# A nanobody against a DUF5753 domain-containing protein

The target is a DUF5753 domain-containing protein from Pseudomonadota.

Target sequence: MIGELEAGRERLLSAPASRRLLSLLRQRLQSITRNIYIVRHIPEQYEELYDILVDGTTIVYVELPRDASSTEIVFEKSSVKEYLDAHRRMTKPDRRKLELALELAQQ

Starting nanobody, numbered sequentially: QVQLQESGGGLVQPGGSLRLSCTASESNVNIHLTGWYRQISGKERELVARIRSESGSTDYSDSVKGRFTITRDNTKNTVYLQMNSLKRGDTAVYYCNARYFIKGVGHEIWGQGTQVTVSS

A model of the two together, with the target as the first chain:
């Protein structure tokens, strides 16, 4: 699970397939460091859904259409506290993944 | 907590019409996307139609274009699916789906489903 979080970060930061997501994050955030972890990813029929931990303090929610011509991008920010309050009933694996990401973000 | 109330399913002859409705239980949540998916027996759930609250932009599957129309009544927090020229292949369980935000946190919820049966 730690390896999954770190591999996912490296793919986000360097893989061609993640360029659109990375570009969106750079555009909407003032700066991006390596303190960034994808904590949830759901491939839907027409778009990718992400929850991304940024700088250990912020959860960014993204809906990214696979059709690059689409303007229906969703980008929302919340605090870790608000995210945890909204997800009190997450599965044990999802909860552990988020907790590990928070620990990694503090180092 | 948001809940979705679906209605309008039933039995109809080929060529007939039905209107599905989906009402969200909370009027003060920011619902940004509402739609209908269906599950035809033996197949995976698939998008039928959806509508964005702000832009009014719609997506339809190719199999229903020209026959189905999705509309939204913001005053009732309700989305409608008008289904015309129904075919036997439209027989499925139809599920309402909504995505919304509370304090910047995204949520997705599903209705319990309503059966539509097209048969003579």
């Amino acid at each position: 699970m730690i390896g999954e979080l770190e591999a996912g970060r490296e793919r986000l930061l360097s893989a061609p397939a993640s360029r659109r997501l990375l570009s969106l994050l750079r555009q909407r955030l003032q700066s991006i460091t390596r303190n960034i972890y994808i904590v949830r990813h759901i491939p839907e029929q027409y778009e990718e859904l992400y929850d991304i931990l940024v700088d250990g303090t912020t959860i960014v929610y993204v809906e990214l259409p696979r059709d690059a011509s689409s303007t229906e991008i969703v980008f929302e920010k919340s605090s870790v506290k608000e995210y945890l309050d909204a997800h009190r009933r997450m599965t044990k694996p999802d909860r552990r993944k988020l907790e590990l990401a928070l620990e990694l973000a503090q180092q | 907590q948001v809940q979705l109330q679906e209605s309008g399913g039933g039995l109809v002859q080929p060529g007939g019409s039905l209107r599905l409705s989906c009402t969200a239980s909370e009027s003060n949540v920011n619902i940004h996307l509402t739609g209908w998916y269906r599950q035809i027996s033996g197949k995976e759930r698939e998008l039928v139609a959806r509508i964005r609250s702000e832009s009014g932009s719609t997506d339809y599957s190719d199999s229903v274009k020209g026959r189905f129309t999705i509309t939204r009544d913001n005053t009732k927090n309700t989305v409608y699916l008008q289904m015309n020229s129904l075919k036997r292949g439209d027989t499925a369980v139809y599920y309402c789906n909504a995505r919304y935000f509370i304090k910047g946190v995204g949520h997705e919820i599903w209705g319990q489903g309503t059966q539509v049966t097209v048969s003579s």

All structures and effects on binding described here are computed, not measured.

## 1. p.Ser55Phe

The binder's Ser55, in CDR2, grazes the target's Glu72. Once p.Ser55Phe is in the sequence, predicted affinity is lower. The variant has no reliable pose, so contacts cannot explain the loss, though a bulky ring may fit poorly here.

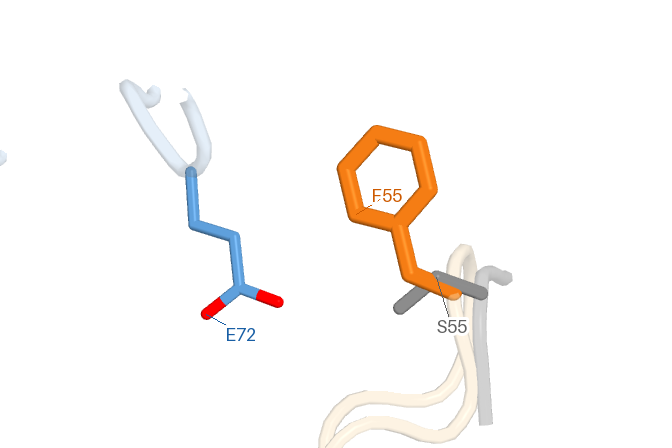
The p.Ser55Phe site beside Glu72, with the old side chain gray, the new one orange and target residues blue. Dashes in these pictures mark polar contacts in a single prediction; only those that persist from model to model count as bonds in the text.

## 2. p.Asp59Gln

The binder's Asp59, also in CDR2, has no lasting target contact. Provided p.Asp59Gln is present, the binder's hold is predicted to tighten. Gln59 brushes the target's Tyr46, and the binder's Lys103 now rests against the target's Glu82. Shedding a negative charge plausibly suits this glutamate-rich surface. The variant becomes the best design so far.

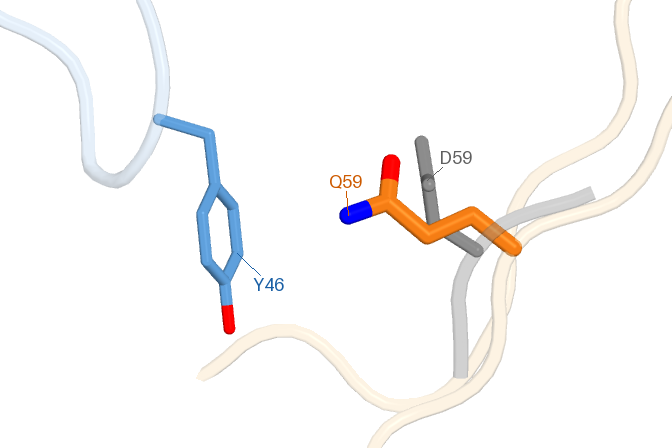
The p.Asp59Gln edit beside target Tyr46.

## 3. p.Arg99Asp

In CDR3, the binder's Arg99 lies against the target's Glu47, Leu49 and Glu63, forming salt bridges with the glutamates. The edit p.Arg99Asp is expected to weaken the complex greatly. No dependable pose emerges. Aspartate probably forfeits the salt bridges and adds repulsion.

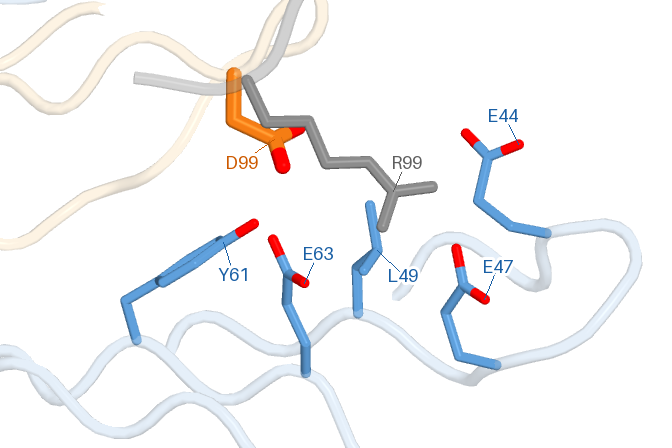
The p.Arg99Asp variant laid onto the earlier pose, near target Glu47, Leu49 and Glu63.

## 4. p.Glu108Gln

The binder's Glu108, in CDR3, sits near the like-charged Glu44 of the target. With p.Glu108Gln in the sequence, computed affinity is higher. Gln108 hydrogen-bonds to Glu44: an amide of nearly the same shape apparently turns repulsion into attraction. This edit joins Gln59 in the best design so far.

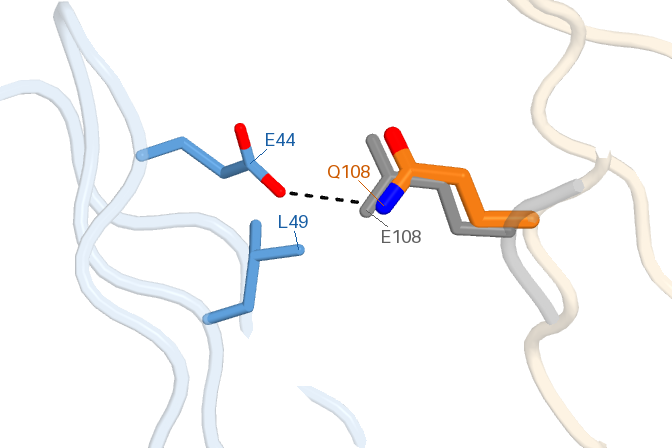
The p.Glu108Gln edit with target Glu44 and Leu49.

## 5. p.Ser57Asn

The binder's Ser57, in CDR2, hydrogen-bonds to the target's Glu72. Provided p.Ser57Asn is present, the modelled hold stays about the same. Asn57 keeps that bond, so the exchange seems to add nothing, and serine stays.

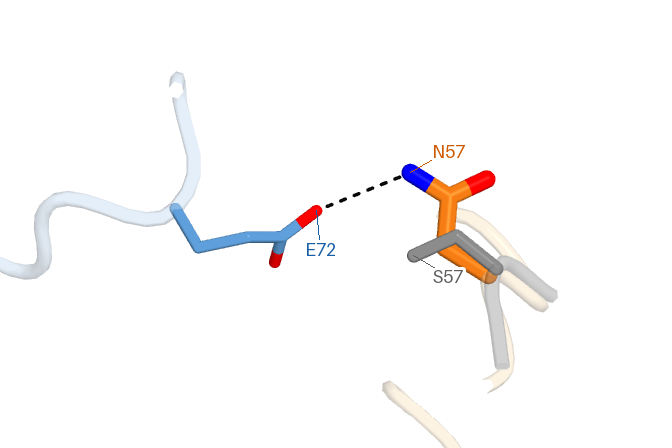
The p.Ser57Asn edit beside target Glu72.

## 6. p.Val105Glu

The binder's Val105, in CDR3, nestles against Glu82, Tyr83 and Ala86 on a target helix. The edit p.Val105Glu is expected to weaken the complex severely. Glu105 hydrogen-bonds to the target's Ser78 and touches Tyr83, Ala86 and His87, while the binder's Lys103 loses its packing on Glu82. The new bond probably cannot repay the cost of burying a charge in a largely nonpolar site.

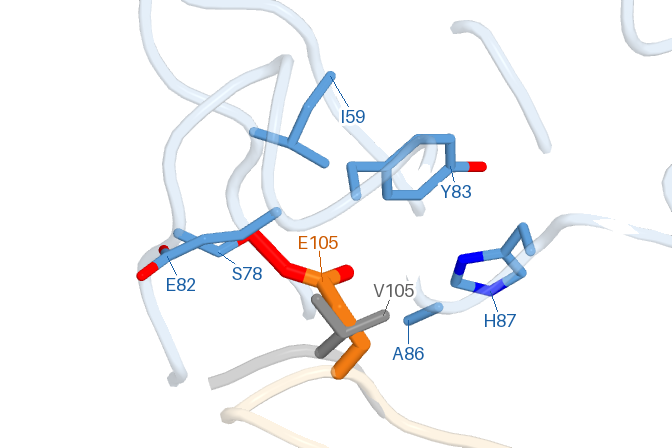
The p.Val105Glu edit among target Ser78, Glu82, Tyr83, Ala86 and His87.

## 7. p.Ser57Tyr

The best design so far retains Ser57 and its hydrogen bond to the target's Glu72. Once p.Ser57Tyr is in place, predicted affinity is essentially unchanged. Tyr57 leans on Glu72 instead, suggesting that packing can stand in for the bond. Serine again stays.

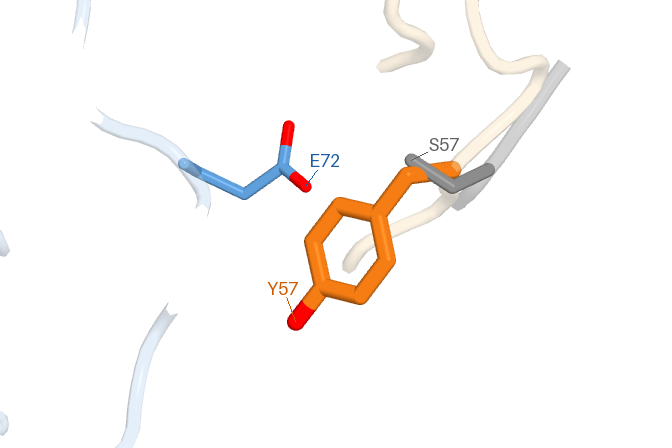
The p.Ser57Tyr edit beside target Glu72.

## 8. p.Lys103Asn

The binder's Lys103, in CDR3, rests on the target's Glu82. Provided p.Lys103Asn is present, the binder's grip is predicted to remain much as it is. Asn103 makes the same contact, so a positive charge seems dispensable here. The edit is not kept.

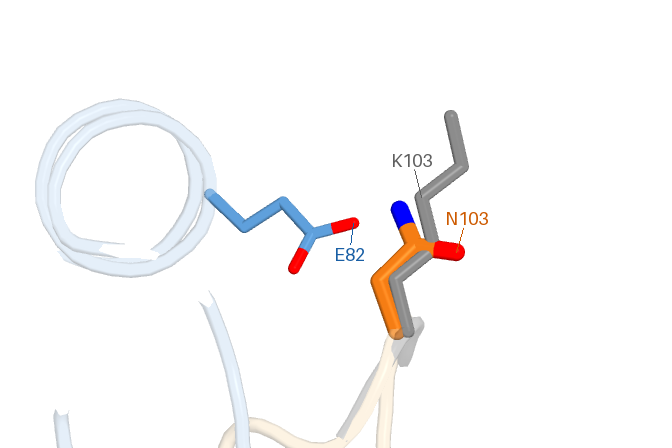
The p.Lys103Asn edit beside target Glu82.

## 9. p.Arg52Gly

In CDR2, the binder's Arg52 forms salt bridges with the target's Glu63 and Glu72 and lies along the latter. The edit p.Arg52Gly is expected to weaken the complex sharply. Gly52 makes no stable contact, and the binder's Lys103 also slips off the target's Glu82. The lost charge pairing is the likely cause, perhaps compounded by a floppier loop.

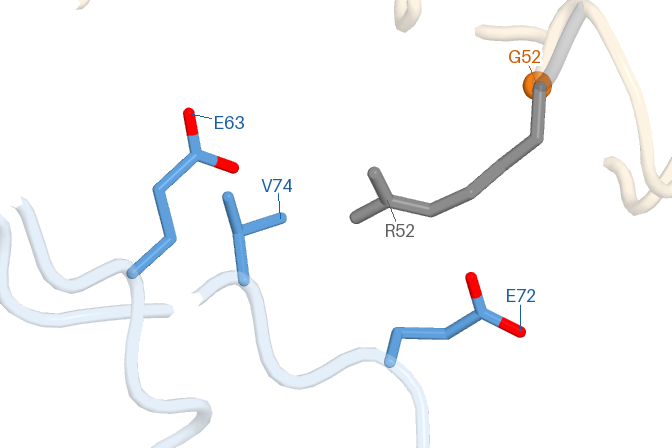
The p.Arg52Gly edit with target Glu63, Glu72 and Val74.

## 10. p.Arg99Phe

The binder's Arg99 links the target's Glu47 and Glu63 while touching Leu49. With p.Arg99Phe in the sequence, predicted affinity is far lower, and the binder cannot be placed with confidence. A ring might cover the leucine, but presumably leaves the carboxylates without a partner.

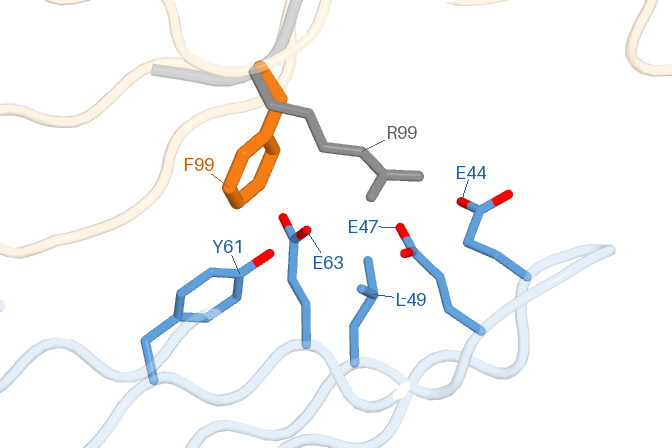
The p.Arg99Phe edit near target Glu47, Leu49 and Glu63.

## 11. p.Arg99Trp

This variant replaces the same binder arginine, with its salt bridges to the target's Glu47 and Glu63. Provided p.Arg99Trp is present, the modelled hold loosens drastically. The pose is again uncertain. Tryptophan offers bulk and a hydrogen-bond donor, but these appear to be no substitute for a positive charge.

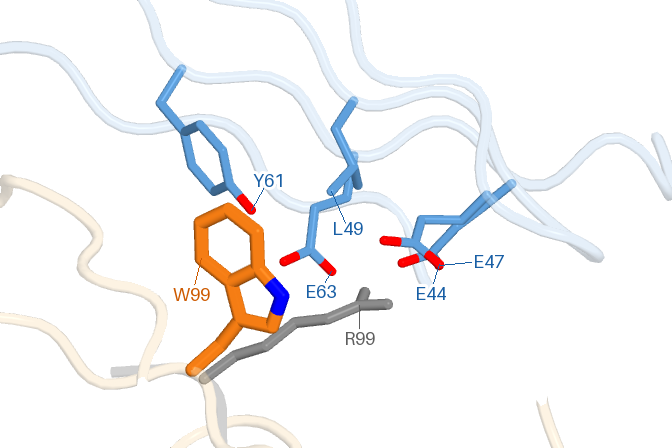
The p.Arg99Trp edit near target Glu47, Leu49 and Glu63.

## 12. p.Gln59Trp

The binder's Gln59 lightly touches the target's Tyr46. The edit p.Gln59Trp is expected to weaken the complex. Trp59 packs against Tyr46, but the binder's Lys103 loses its contact with the target's Glu82. Tryptophan is uncharged like glutamine, so its bulk may be the trouble, perhaps shifting how the binder sits. Gln59 stays.

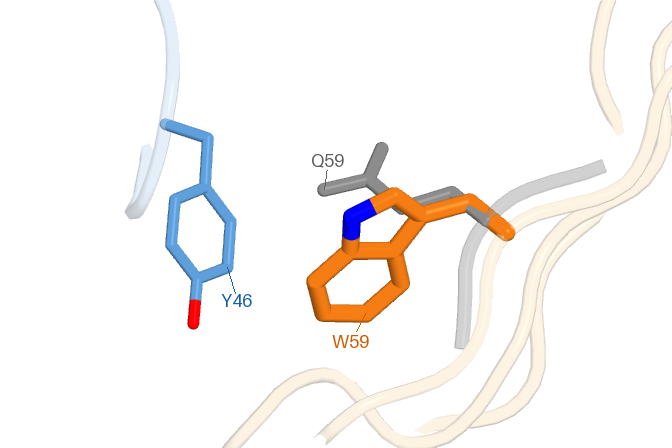
The p.Gln59Trp edit beside target Tyr46.

## 13. p.Phe101Ser

The binder's Phe101, in CDR3, covers Tyr61, Val74 and Glu76 on the target's strands. Once p.Phe101Ser is in the sequence, computed affinity is about the same. Ser101 hydrogen-bonds to Glu76, while the binder's Arg99 and Lys103 stop packing on the target's Glu63 and Glu82, respectively. A polar bond seems to compensate for the missing ring. The edit is not kept.

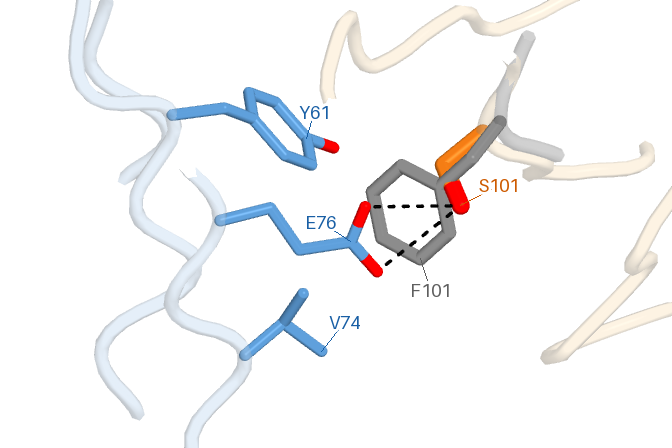
The p.Phe101Ser edit with target Tyr61, Val74 and Glu76.

## 14. p.Phe101Lys

The binder's Phe101 still lies across the target's Tyr61, Val74 and Glu76. Provided p.Phe101Lys is present, the hold is predicted to tighten. Lys101 runs along Glu76 and forms a salt bridge with it. The binder's Arg99 and Lys103 lose the same packing as in the serine variant, so charge pairing probably supplies the advantage. Lys101 joins Gln59 and Gln108 in the best design so far.

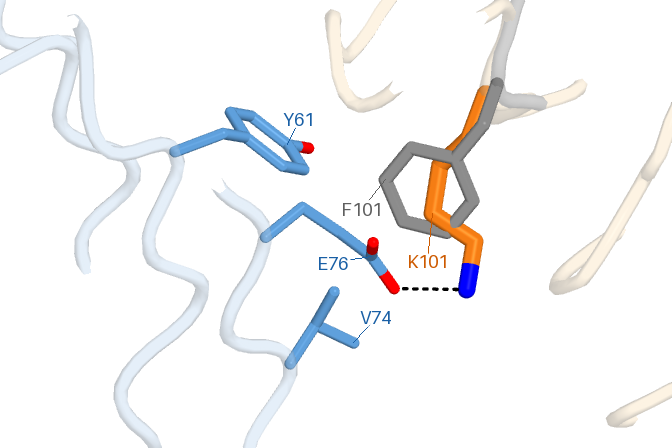
The p.Phe101Lys edit with target Tyr61, Val74 and Glu76.

## 15. p.Gly104Ala

The binder's Gly104, in CDR3, skims the target's Tyr61, Glu76, Lys77 and Ser78. The edit p.Gly104Ala is expected to weaken the complex. Ala104 presses on the target's Ile59 and Lys77, and its neighbors rearrange. The binder's Arg99 shifts its packing from the target's Glu47 to Glu63, Lys101 gains Tyr61 and Val74, and His107 leaves Ala86. Even a methyl group may displace this closely fitted loop, so glycine stays.

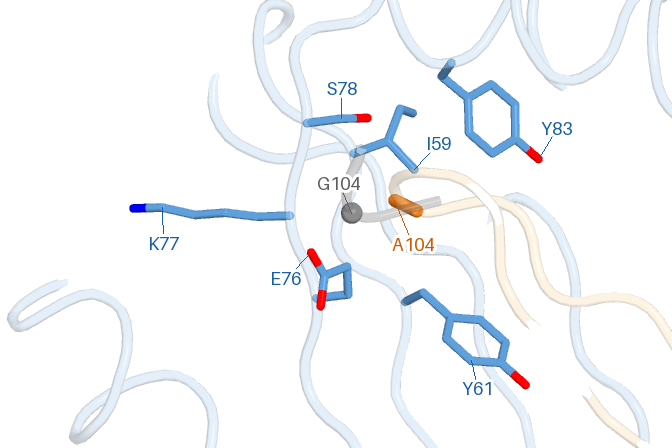
The p.Gly104Ala edit among target Ile59, Tyr61, Glu76, Lys77 and Ser78.

## 16. p.Arg99Asn

The binder's Arg99 now lies against the target's Glu47 and Leu49, still forming salt bridges with Glu47 and Glu63. With p.Arg99Asn in the sequence, predicted affinity is much lower, and no trustworthy pose results. Polarity alone seems insufficient without arginine's reach and charge.

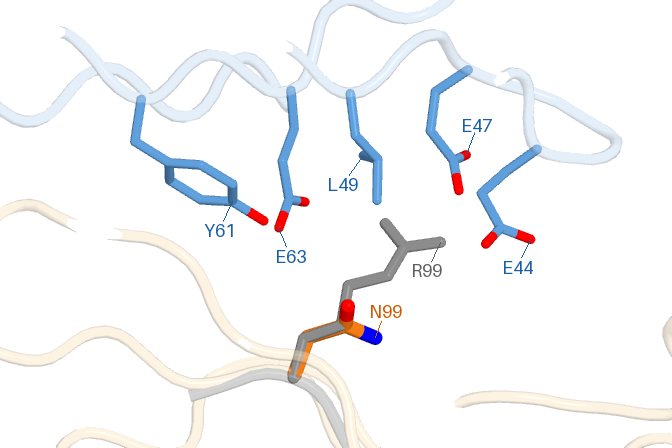
The p.Arg99Asn variant laid onto the earlier pose, near target Glu47, Leu49 and Glu63.

## 17. p.Arg99Val

The binder's Arg99, paired with the target's Glu47 and Glu63 beside Leu49, is here exchanged for a small nonpolar residue. Provided p.Arg99Val is present, the modelled hold loosens greatly. The pose is unresolved. Every replacement tried here lacks a positive charge, which is the likeliest shared cause.

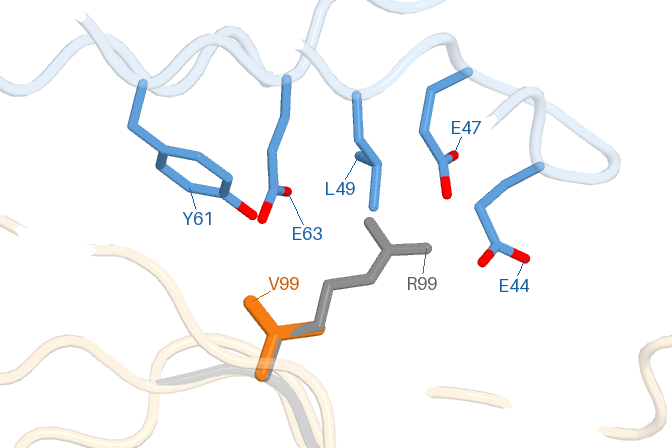
The p.Arg99Val variant laid onto the earlier pose, near target Glu47, Leu49 and Glu63.

## 18. p.Lys103Glu

The binder's Lys103 now only brushes the target's Lys77, Ser78 and Glu82. The edit p.Lys103Glu is expected to weaken the complex. Glu103 brings a negative charge close to Glu82. Since neutral asparagine is tolerated in an earlier design, repulsion probably matters more than the loss of lysine. The edit is not kept.

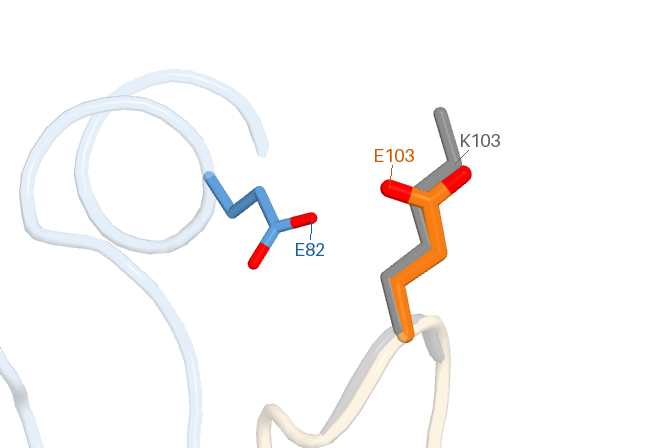
The p.Lys103Glu edit beside target Glu82.

## What this target wants from a binder

The best design overall combines p.Asp59Gln, p.Phe101Lys and p.Glu108Gln. It has a confidently modelled interface and is predicted to bind far better than the starting nanobody.

Final sequence: QVQLQESGGGLVQPGGSLRLSCTASESNVNIHLTGWYRQISGKERELVARIRSESGSTQYSDSVKGRFTITRDNTKNTVYLQMNSLKRGDTAVYYCNARYKIKGVGHQIWGQGTQVTVSS

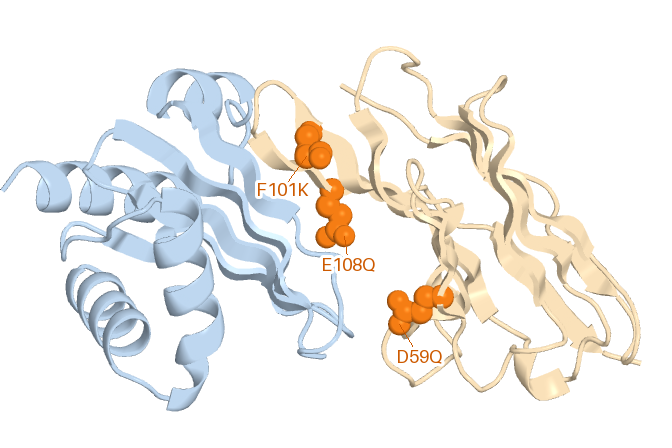
The whole final complex, with the target pale blue, the binder pale orange and side chains that differ from the start as orange spheres.

The predictions favor a binder that meets the target's glutamates with long, positively charged side chains. Arg99 pairs with the target's Glu47 and Glu63 and tolerates none of the replacements tried. Arg52 pairs with Glu72, and Lys101 with Glu76. Neutral glutamine is favored at binder position 108, facing Glu44, and at 59, against Tyr46.

The predictions also favor small nonpolar Val105 against the target's helix and glycine at binder position 104, while position 57 accepts serine, asparagine or tyrosine. Other modelled contacts go untested by edits: the binder's His32 with the target's Glu63, Leu47 with Gln45 and Tyr46, Arg50 with Glu47, and His107 with Ala86.

The choices predicted to cost affinity are removing Arg52 or Arg99, placing acidic residues at binder positions 59, 99, 103, 105 or 108, and adding large rings at 55 or 59 or even a methyl group at 104.